Shaping a minibinder against an AFG1/ZapE family ATPase

The target is an AFG1/ZapE family ATPase from Fastidiosibacteraceae, possibly a single domain of the full protein. Its site is made mostly of helices and loops, with a mix of charged, polar and hydrophobic side chains.

The target sequence: MQVSKILENIRSNSESKATELCEKHNIEFRFKCQKCVEEHKAHELHEAKLEKRIKDSGLAKRQLQANFENFNSSQAPEQYEACKNFADNWEQVFTHGQSMLMIGGVGAGKTHLASSIANQVMAKHYAHVKYTTFMMLTFAMRDAQNLNQSLIGAMNQFTRSELLVIDEIGVKGSTEYEFNLLNGILDARYSELLPTILITNANWNQLVSMIGYRAISRFTEAGKSLKFDNEDYRKILAGGAA

The starting binder, 71 residues long: MTIKIRKLAIYPGDPYWDDDDYPAYLVRYYDDNGEIVYKRFVYSNESLEEFIEIARYEFPGAEIVFSEDPQ

Here is the predicted structure of the unmutated complex.
Amino acid sequence: MQVSKILENIRSNSESKATELCEKHNIEFRFKCQKCVEEHKAHELHEAKLEKRIKDSGLAKRQLQANFENFNSSQAPEQYEACKNFADNWEQVFTHGQSMLMIGGVGAGKTHLASSIANQVMAKHYAHVKYTTFMMLTFAMRDAQNLNQSLIGAMNQFTRSELLVIDEIGVKGSTEYEFNLLNGILDARYSELLPTILITNANWNQLVSMIGYRAISRFTEAGKSLKFDNEDYRKILAGGAA
Amino acid sequence: MTIKIRKLAIYPGDPYWDDDDYPAYLVRYYDDNGEIVYKRFVYSNESLEEFIEIARYEFPGAEIVFSEDPQ
Repeated sequence: MQVSKILENIRSNSESKATELCEKHNIEFRFKCQKCVEEHKAHELHEAKLEKRIKDSGLAKRQLQANFENFNSSQAPEQYEACKNFADNWEQVFTHGQSMLMIGGVGAGKTHLASSIANQVMAKHYAHVKYTTFMMLTFAMRDAQNLNQSLIGAMNQFTRSELLVIDEIGVKGSTEYEFNLLNGILDARYSELLPTILITNANWNQLVSMIGYRAISRFTEAGKSLKFDNEDYRKILAGGAA
Repeated sequence: MTIKIRKLAIYPGDPYWDDDDYPAYLVRYYDDNGEIVYKRFVYSNESLEEFIEIARYEFPGAEIVFSEDPQ
């Protein structure tokens, strides 16, 4: 056994090593500045928590790149400001259960702005965010039934996140049963005052026909309905057909 | 204007089946007028006992109650 030789090497290195000065903390050290070690540990704990929030969120890699700085705010300035204020006031938004409905055509920036909100609240508040498309939500419920799992348990991943984002509501082929699942989730979140962002290319009348006036009126009572300019843009391109 | 917390209401929730870091409790903070002024989750990997102990120091005299359903 070479234990005594190992100990001699440790003592020789420790005793012969001159002190160094940590430029950041102005502390002399022989192996590591203790303040730097403490700051690194604190940073790693925050990084691990954020990493878990991101992994659990369901945001795609391209959505994780979305932020308010890389959105062209001149395209949708009022919508940008509303979304920025929502994210910037997250504690009040969460406390009072403020929600948001984004209506408009494809390419209007709805998903980008919702992803920007999600990324900001995860980064600044470590918020528990769930992002899903309506189709993926229905697949998750169907998978739970097929695996004989609790349907209520499966719904809880959507009913109790701090922020829920449901994208692409109103995609062709959805059934009445699937909209009843959505309404169940929305009802549970409303009763607990939990923020929900709904994103759709459908217009108001189509939404009412799909999920009912009661569910949608909650967004108009909160004053959080954002119309994106795609309807006006498509009308302008079609030679003023509307 | 100073907000005085008068009550914390703690609501237990059902567990996630596929997450060991789930929102085990919803906590609503109420002021003197009975208005909600703050809200948070207590996650299953946090200690409810430590949460309550800290809340008693932060809000002396506030009532801490458990409720089965959110209101």

Every structure here is a prediction, and every outcome is a computed judgment of the interface rather than a measurement. Each round applies one or more swaps to the baseline, the best design so far.

1. What happens with Y16R+Y25F? The pair ranks far worse and is dropped. In the starting binder, loop residue Tyr16 rests against the target's Asn156 and Gln157, while Tyr25, on the second strand, only grazes the target's Arg160. The variant cannot be placed on the target with confidence. A new positive charge near Arg160 might be unwelcome, but neither swap can be blamed alone.

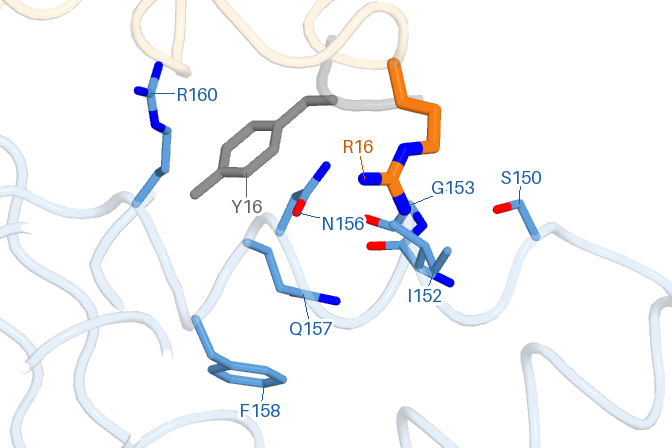
Y16R laid onto the earlier pose near the target's Asn156, Gln157 and Arg160, with the old side chain gray, the new one orange and target residues blue. These views use one predicted model apiece and draw its polar contacts as dashes; the text counts only contacts that most of the models share.

2. How does G13D+L26K fare? It underperforms in silico, so the starting design remains the baseline. The binder's loop residue Gly13 lightly touches the target's Arg160, and its Leu26, on the second strand, leans on the target's Glu192. Both swaps look like sensible charge pairings, yet no reliable pose emerges to show whether either pairing forms.

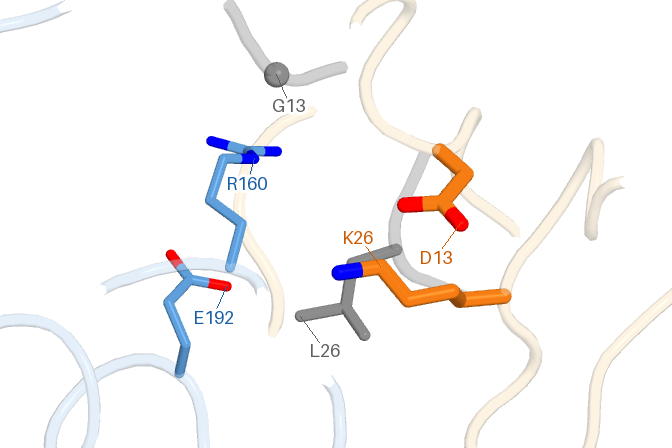
G13D and L26K, shown with the target's Arg160 and Glu192.

3. What does Y16N do? This design ranks better and becomes the baseline. The binder gives up the ring that lay on the target's Asn156 and Gln157, and Asn16 makes no lasting contact. Its neighbors compensate: Asp14 packs against and hydrogen-bonds to the target's Asn156, and the backbone of Tyr11 bonds to the target's Arg160, though Trp17 leaves the target's Gly153. The benefit seems to come from the loop settling differently.

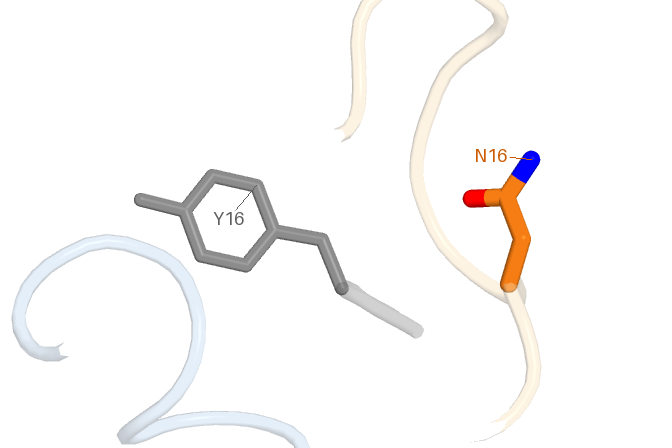
Y16N, with the old binder laid onto the new pose and no target residue close enough to draw.

4. What comes of I10R? It ranks far better and is carried forward. Neither isoleucine nor arginine at this loop position touches the target steadily, but the pose shifts. The binder's Arg6 gains a salt bridge with the target's Glu192, while its Leu8 and the backbone of its Ala9 engage the target's Arg160. The bonds that Tyr11 and Asp14 had just gained disappear. The effect appears indirect, and the contacts do not reveal why arginine prompts it.

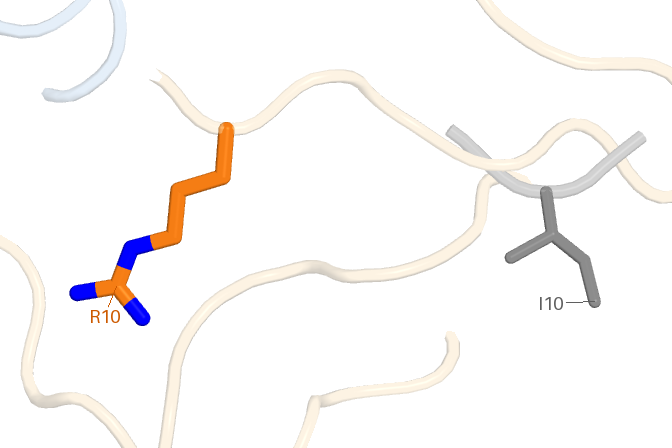
I10R, with the old binder laid onto the new pose and no target residue within drawing range.

5. Does Y11T change the picture? The ranking holds about level, and the baseline keeps its tyrosine. The binder's Tyr11 lies against the helix at the target's Ile152 and Gly153, whereas the shorter threonine only skims those residues and Ser150. Glycine leaves a flat patch that a ring can cover, but covering it seems to add little here.

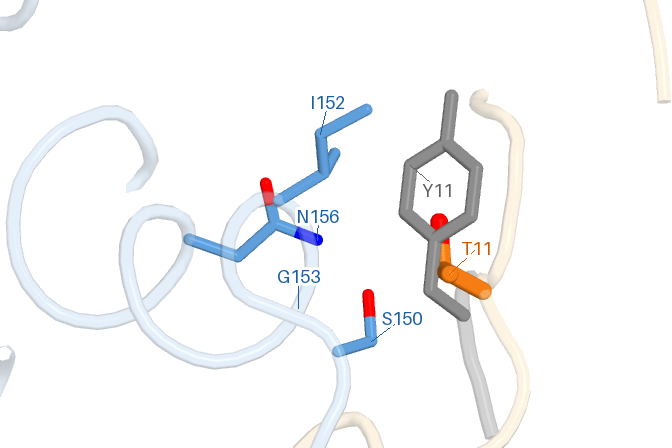
Y11T beside the target's Ser150, Ile152, Gly153 and Asn156.

6. And Y11R+Y38L? The pair ranks about the same and is not kept. The binder's Arg11 trades the helix packing for a spot near the target's like-charged Arg160. On the third strand, Leu38 meets the target's Glu91 just as tyrosine did. The binder also loses Leu8's contact with the target's Arg160 and Arg28's bond to the target's Glu192 backbone. The contacts suggest a cost that the ranking does not show.

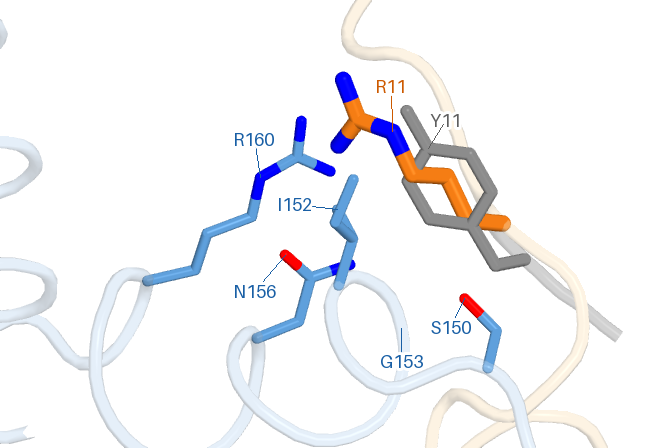
Y11R with the target's Ile152, Gly153, Asn156 and Arg160.

7. What is the effect of D14N? There is little difference in silico, so aspartate stays. The binder's Asp14 sits against the target's Gly153, and its neutral counterpart merely brushes Gly153, Asn156 and Gln157. Hydrogen bonds from the binder's Ala9 and Arg28 drop out too. With no salt bridge to lose, the charge at this loop position is apparently dispensable.

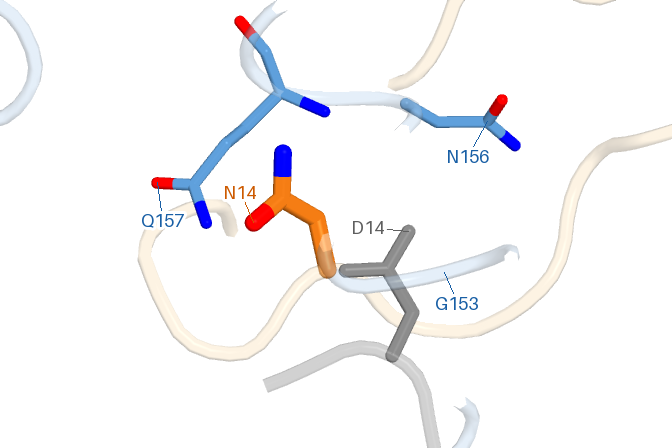
D14N next to the target's Gly153, Asn156 and Gln157.

8. Where does W17A+R28Y land? It ranks roughly even with the baseline, which stands. The binder's Trp17 has no persistent contact in this pose, and neither does alanine. On the second strand, Arg28 makes a salt bridge and a hydrogen bond with the target's Glu192, which tyrosine hardly reaches. That pairing looks expendable, perhaps because the binder's Arg6 also serves Glu192, though the two swaps could offset each other.

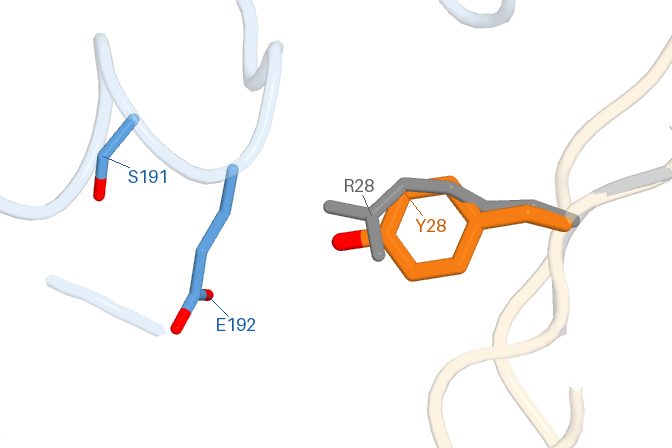
R28Y with the target's Ser191 and Glu192.

9. How does L26K do alone? It ranks worse and is discarded. The binder's Leu26 makes only glancing contact with the target's Glu192, while lysine adds a salt bridge and a hydrogen bond to that residue's backbone. These gains do not explain the outcome. Leucine may support the binder's own fold, or lysine may crowd the positive side chains already around Glu192. The swap could also account for the decline in round 2.

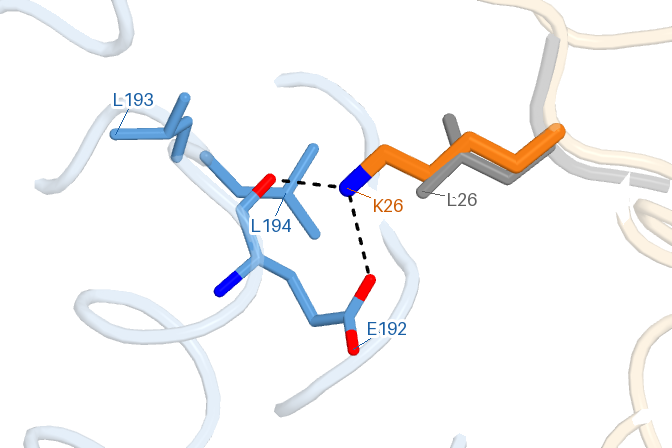
L26K facing the target's Glu192, Leu193 and Leu194.

10. What about G13D+N16Y? Together they outperform the baseline in silico and replace it. The binder's Asp13, like the glycine before it, stays at the fringe near the target's Gln149. The restored Tyr16 goes well beyond asparagine's faint touch, hydrogen-bonding to the target's Gln149 and packing against Ala154 and Gln157. The binder's Tyr11 reaches the target's Asn156, and its Trp17 now engages the target's His128 and the Asn156 backbone. Neither swap earns sole credit, but comparison with round 3 suggests that tyrosine's value depends on the pose and its neighbors.

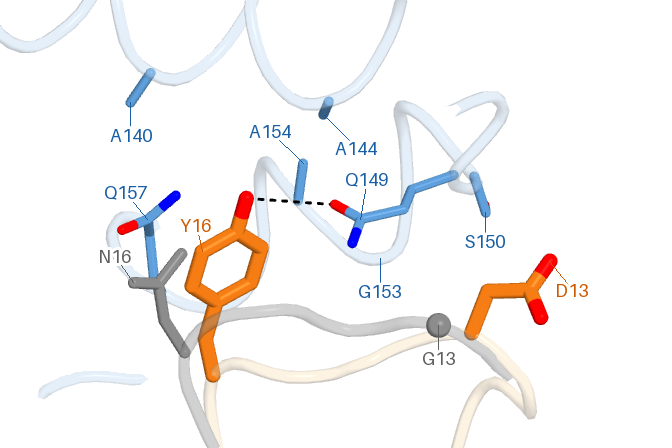
N16Y and G13D near the target's Gln149, Ser150, Ala154 and Gln157.

11. How does the design respond to P23E+K39P? It ranks far worse, and both swaps are rejected. The binder's loop residue Pro23 only just meets the target's Arg160, but Lys39, on the third strand, is deeply engaged. It hydrogen-bonds to the backbones of the target's Phe94, Glu192 and Leu193, packs against Phe94 and Thr95, and bonds to Thr95 through its own backbone. The variant has no dependable pose. Proline lacks both lysine's amine and a backbone NH, and it distorts strands, so K39P is the likelier cause, though it is not tested alone.

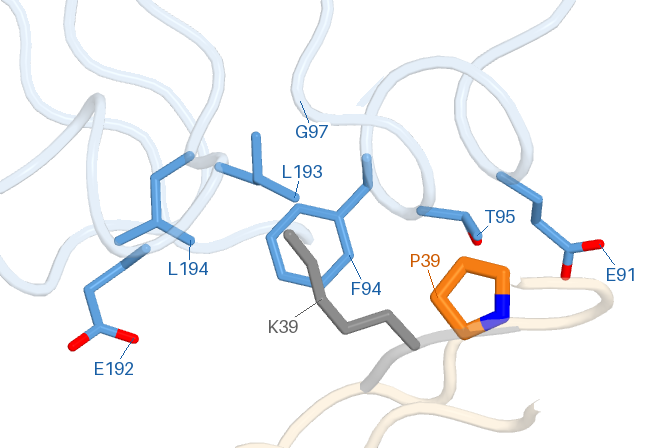
K39P laid onto the earlier pose among the target's Phe94, Thr95, Glu192 and Leu193.

12. What follows from L8F+P23F? The variant underperforms by a wide margin in silico, leaving the baseline in place. Both new loop rings find partners: the binder's Phe8 extends leucine's contact with the target's Arg160 to Glu192 and Leu194, and its Phe23 packs against the target's His128 and Arg160. However, the binder's Trp17 loses its hold on the target's His128, Asn156 and Arg160, and its Arg6 ends up near Arg160, a like charge. The added bulk plausibly displaces a better arrangement.

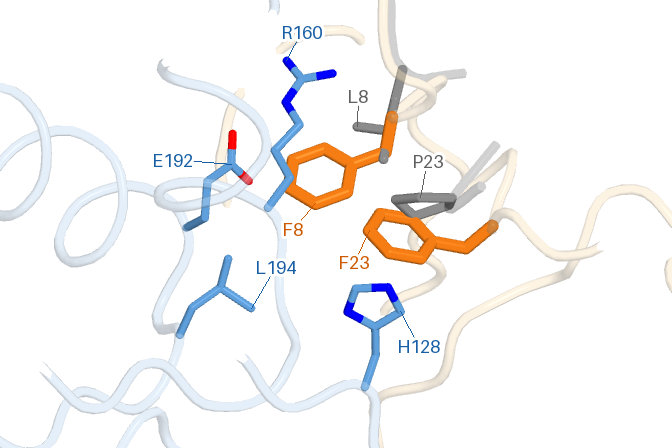
L8F and P23F with the target's His128, Arg160, Glu192 and Leu194.

13. Does I36L make a difference? The ranking barely moves, and isoleucine is retained. Either side chain at this binder loop position packs against the target's Thr95. The variant lacks a backbone bond to the target's His96, along with Tyr11's contact with the target's Gly153 and Asp69's salt bridge to the target's Arg160. Similar hydrophobic shapes seem interchangeable here.

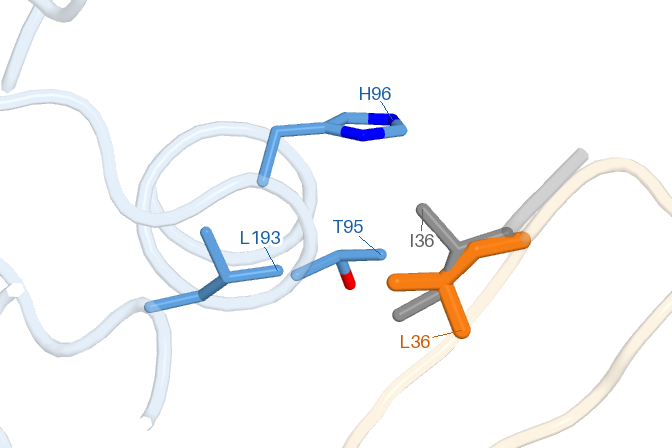
I36L beside the target's Thr95, His96 and Leu193.

14. What does Y38I+F41Y bring? The pair ranks better and forms the new baseline. Both swaps are on the binder's third strand, where position 38 just brushes the target's Thr95 before and after. Tyr41 keeps phenylalanine's packing against the target's Phe94 and Glu162, exchanges Leu194 for Arg160, and hydrogen-bonds to the Arg160 backbone. The binder's Tyr16 also moves from the target's Gln149 and Ala154 to bond with His128 and the Asp56 backbone. The added hydroxyl at position 41 is an appealing explanation, but no variant isolates it.

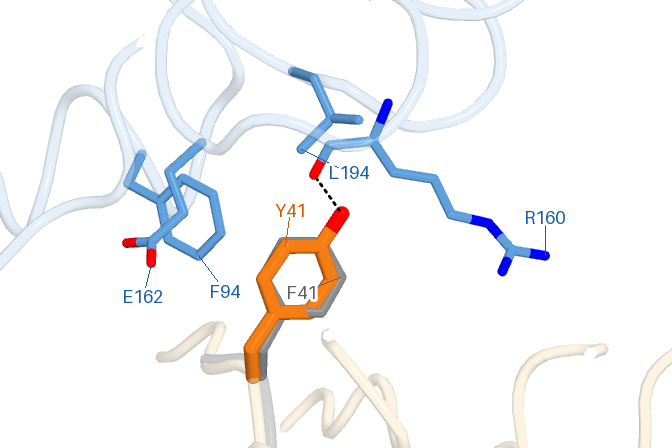
F41Y among the target's Phe94, Arg160, Glu162 and Leu194.

15. How does W17E turn out? It underperforms in silico, so tryptophan stays. The binder's Trp17 nestles against the target's His128, Asn156, Arg160 and Ser161 and hydrogen-bonds to the Asn156 backbone. Glutamate scarcely touches Asn156 and Arg160, forming no salt bridge, and the neighboring Tyr16 loses its grip on the target's His128 and Asp56. The broad ring seems to matter once it is seated, which would explain why it could be removed in round 8, when it had no steady contact.

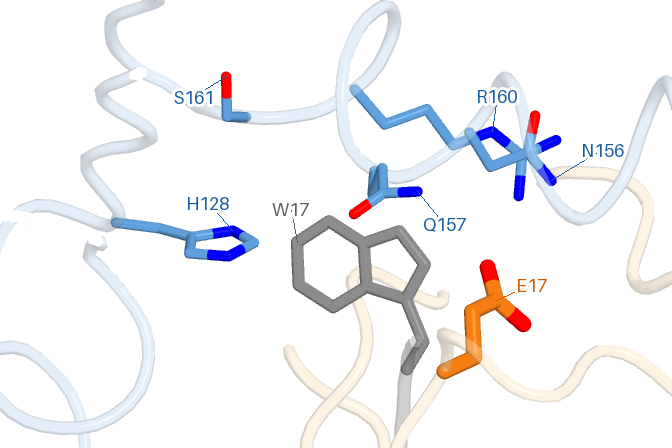
W17E with the target's His128, Asn156, Arg160 and Ser161.

The best design overall comes from round 14 and ranks far better than the start, with a confidently predicted interface. It carries I10R+G13D+Y38I+F41Y, and position 16 is back to its original tyrosine.

Its sequence: MTIKIRKLARYPDDPYWDDDDYPAYLVRYYDDNGEIVIKRYVYSNESLEEFIEIARYEFPGAEIVFSEDPQ

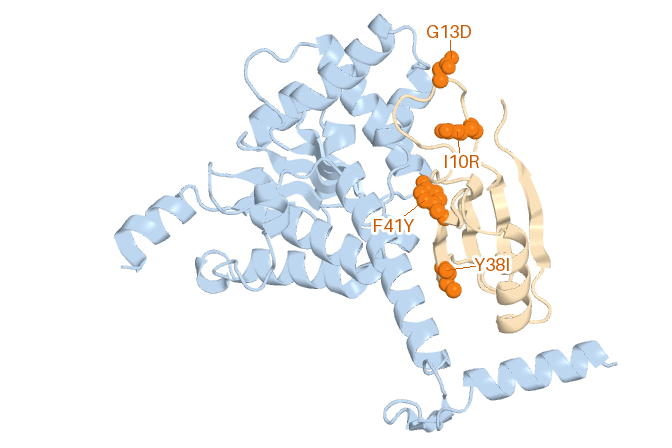
The whole final complex, with the target pale blue, the binder pale orange and the side chains that differ from the start as orange spheres.

So what does this target want? The predictions favor a binder that engages it with both a strand and a loop. On the strand, Lys39 offers an amine to the target's backbone at Phe94, Glu192 and Leu193, while an aromatic at 41, tyrosine in the best design, covers the target's Phe94 and Glu162. In the loop, the favored arrangement sets Tyr16 and Trp17 against the target's His128 and the stretch from Asn156 to Ser161. Arginine at binder position 10 helps, apparently through the pose.

Around this core, the binder's Arg6 and Arg28 pair with the target's Glu192, and its acidic residues meet the target's Lys49, Lys52, Arg53 and Arg160. Binder positions 11, 14 and 36 tolerate the changes tried. The predictions argue against lysine at 26, glutamate in place of a seated Trp17, and the combinations Y16R+Y25F, P23E+K39P and L8F+P23F. An extra salt bridge or ring does not by itself make a design rank better here, so judge each swap by what happens to the whole interface.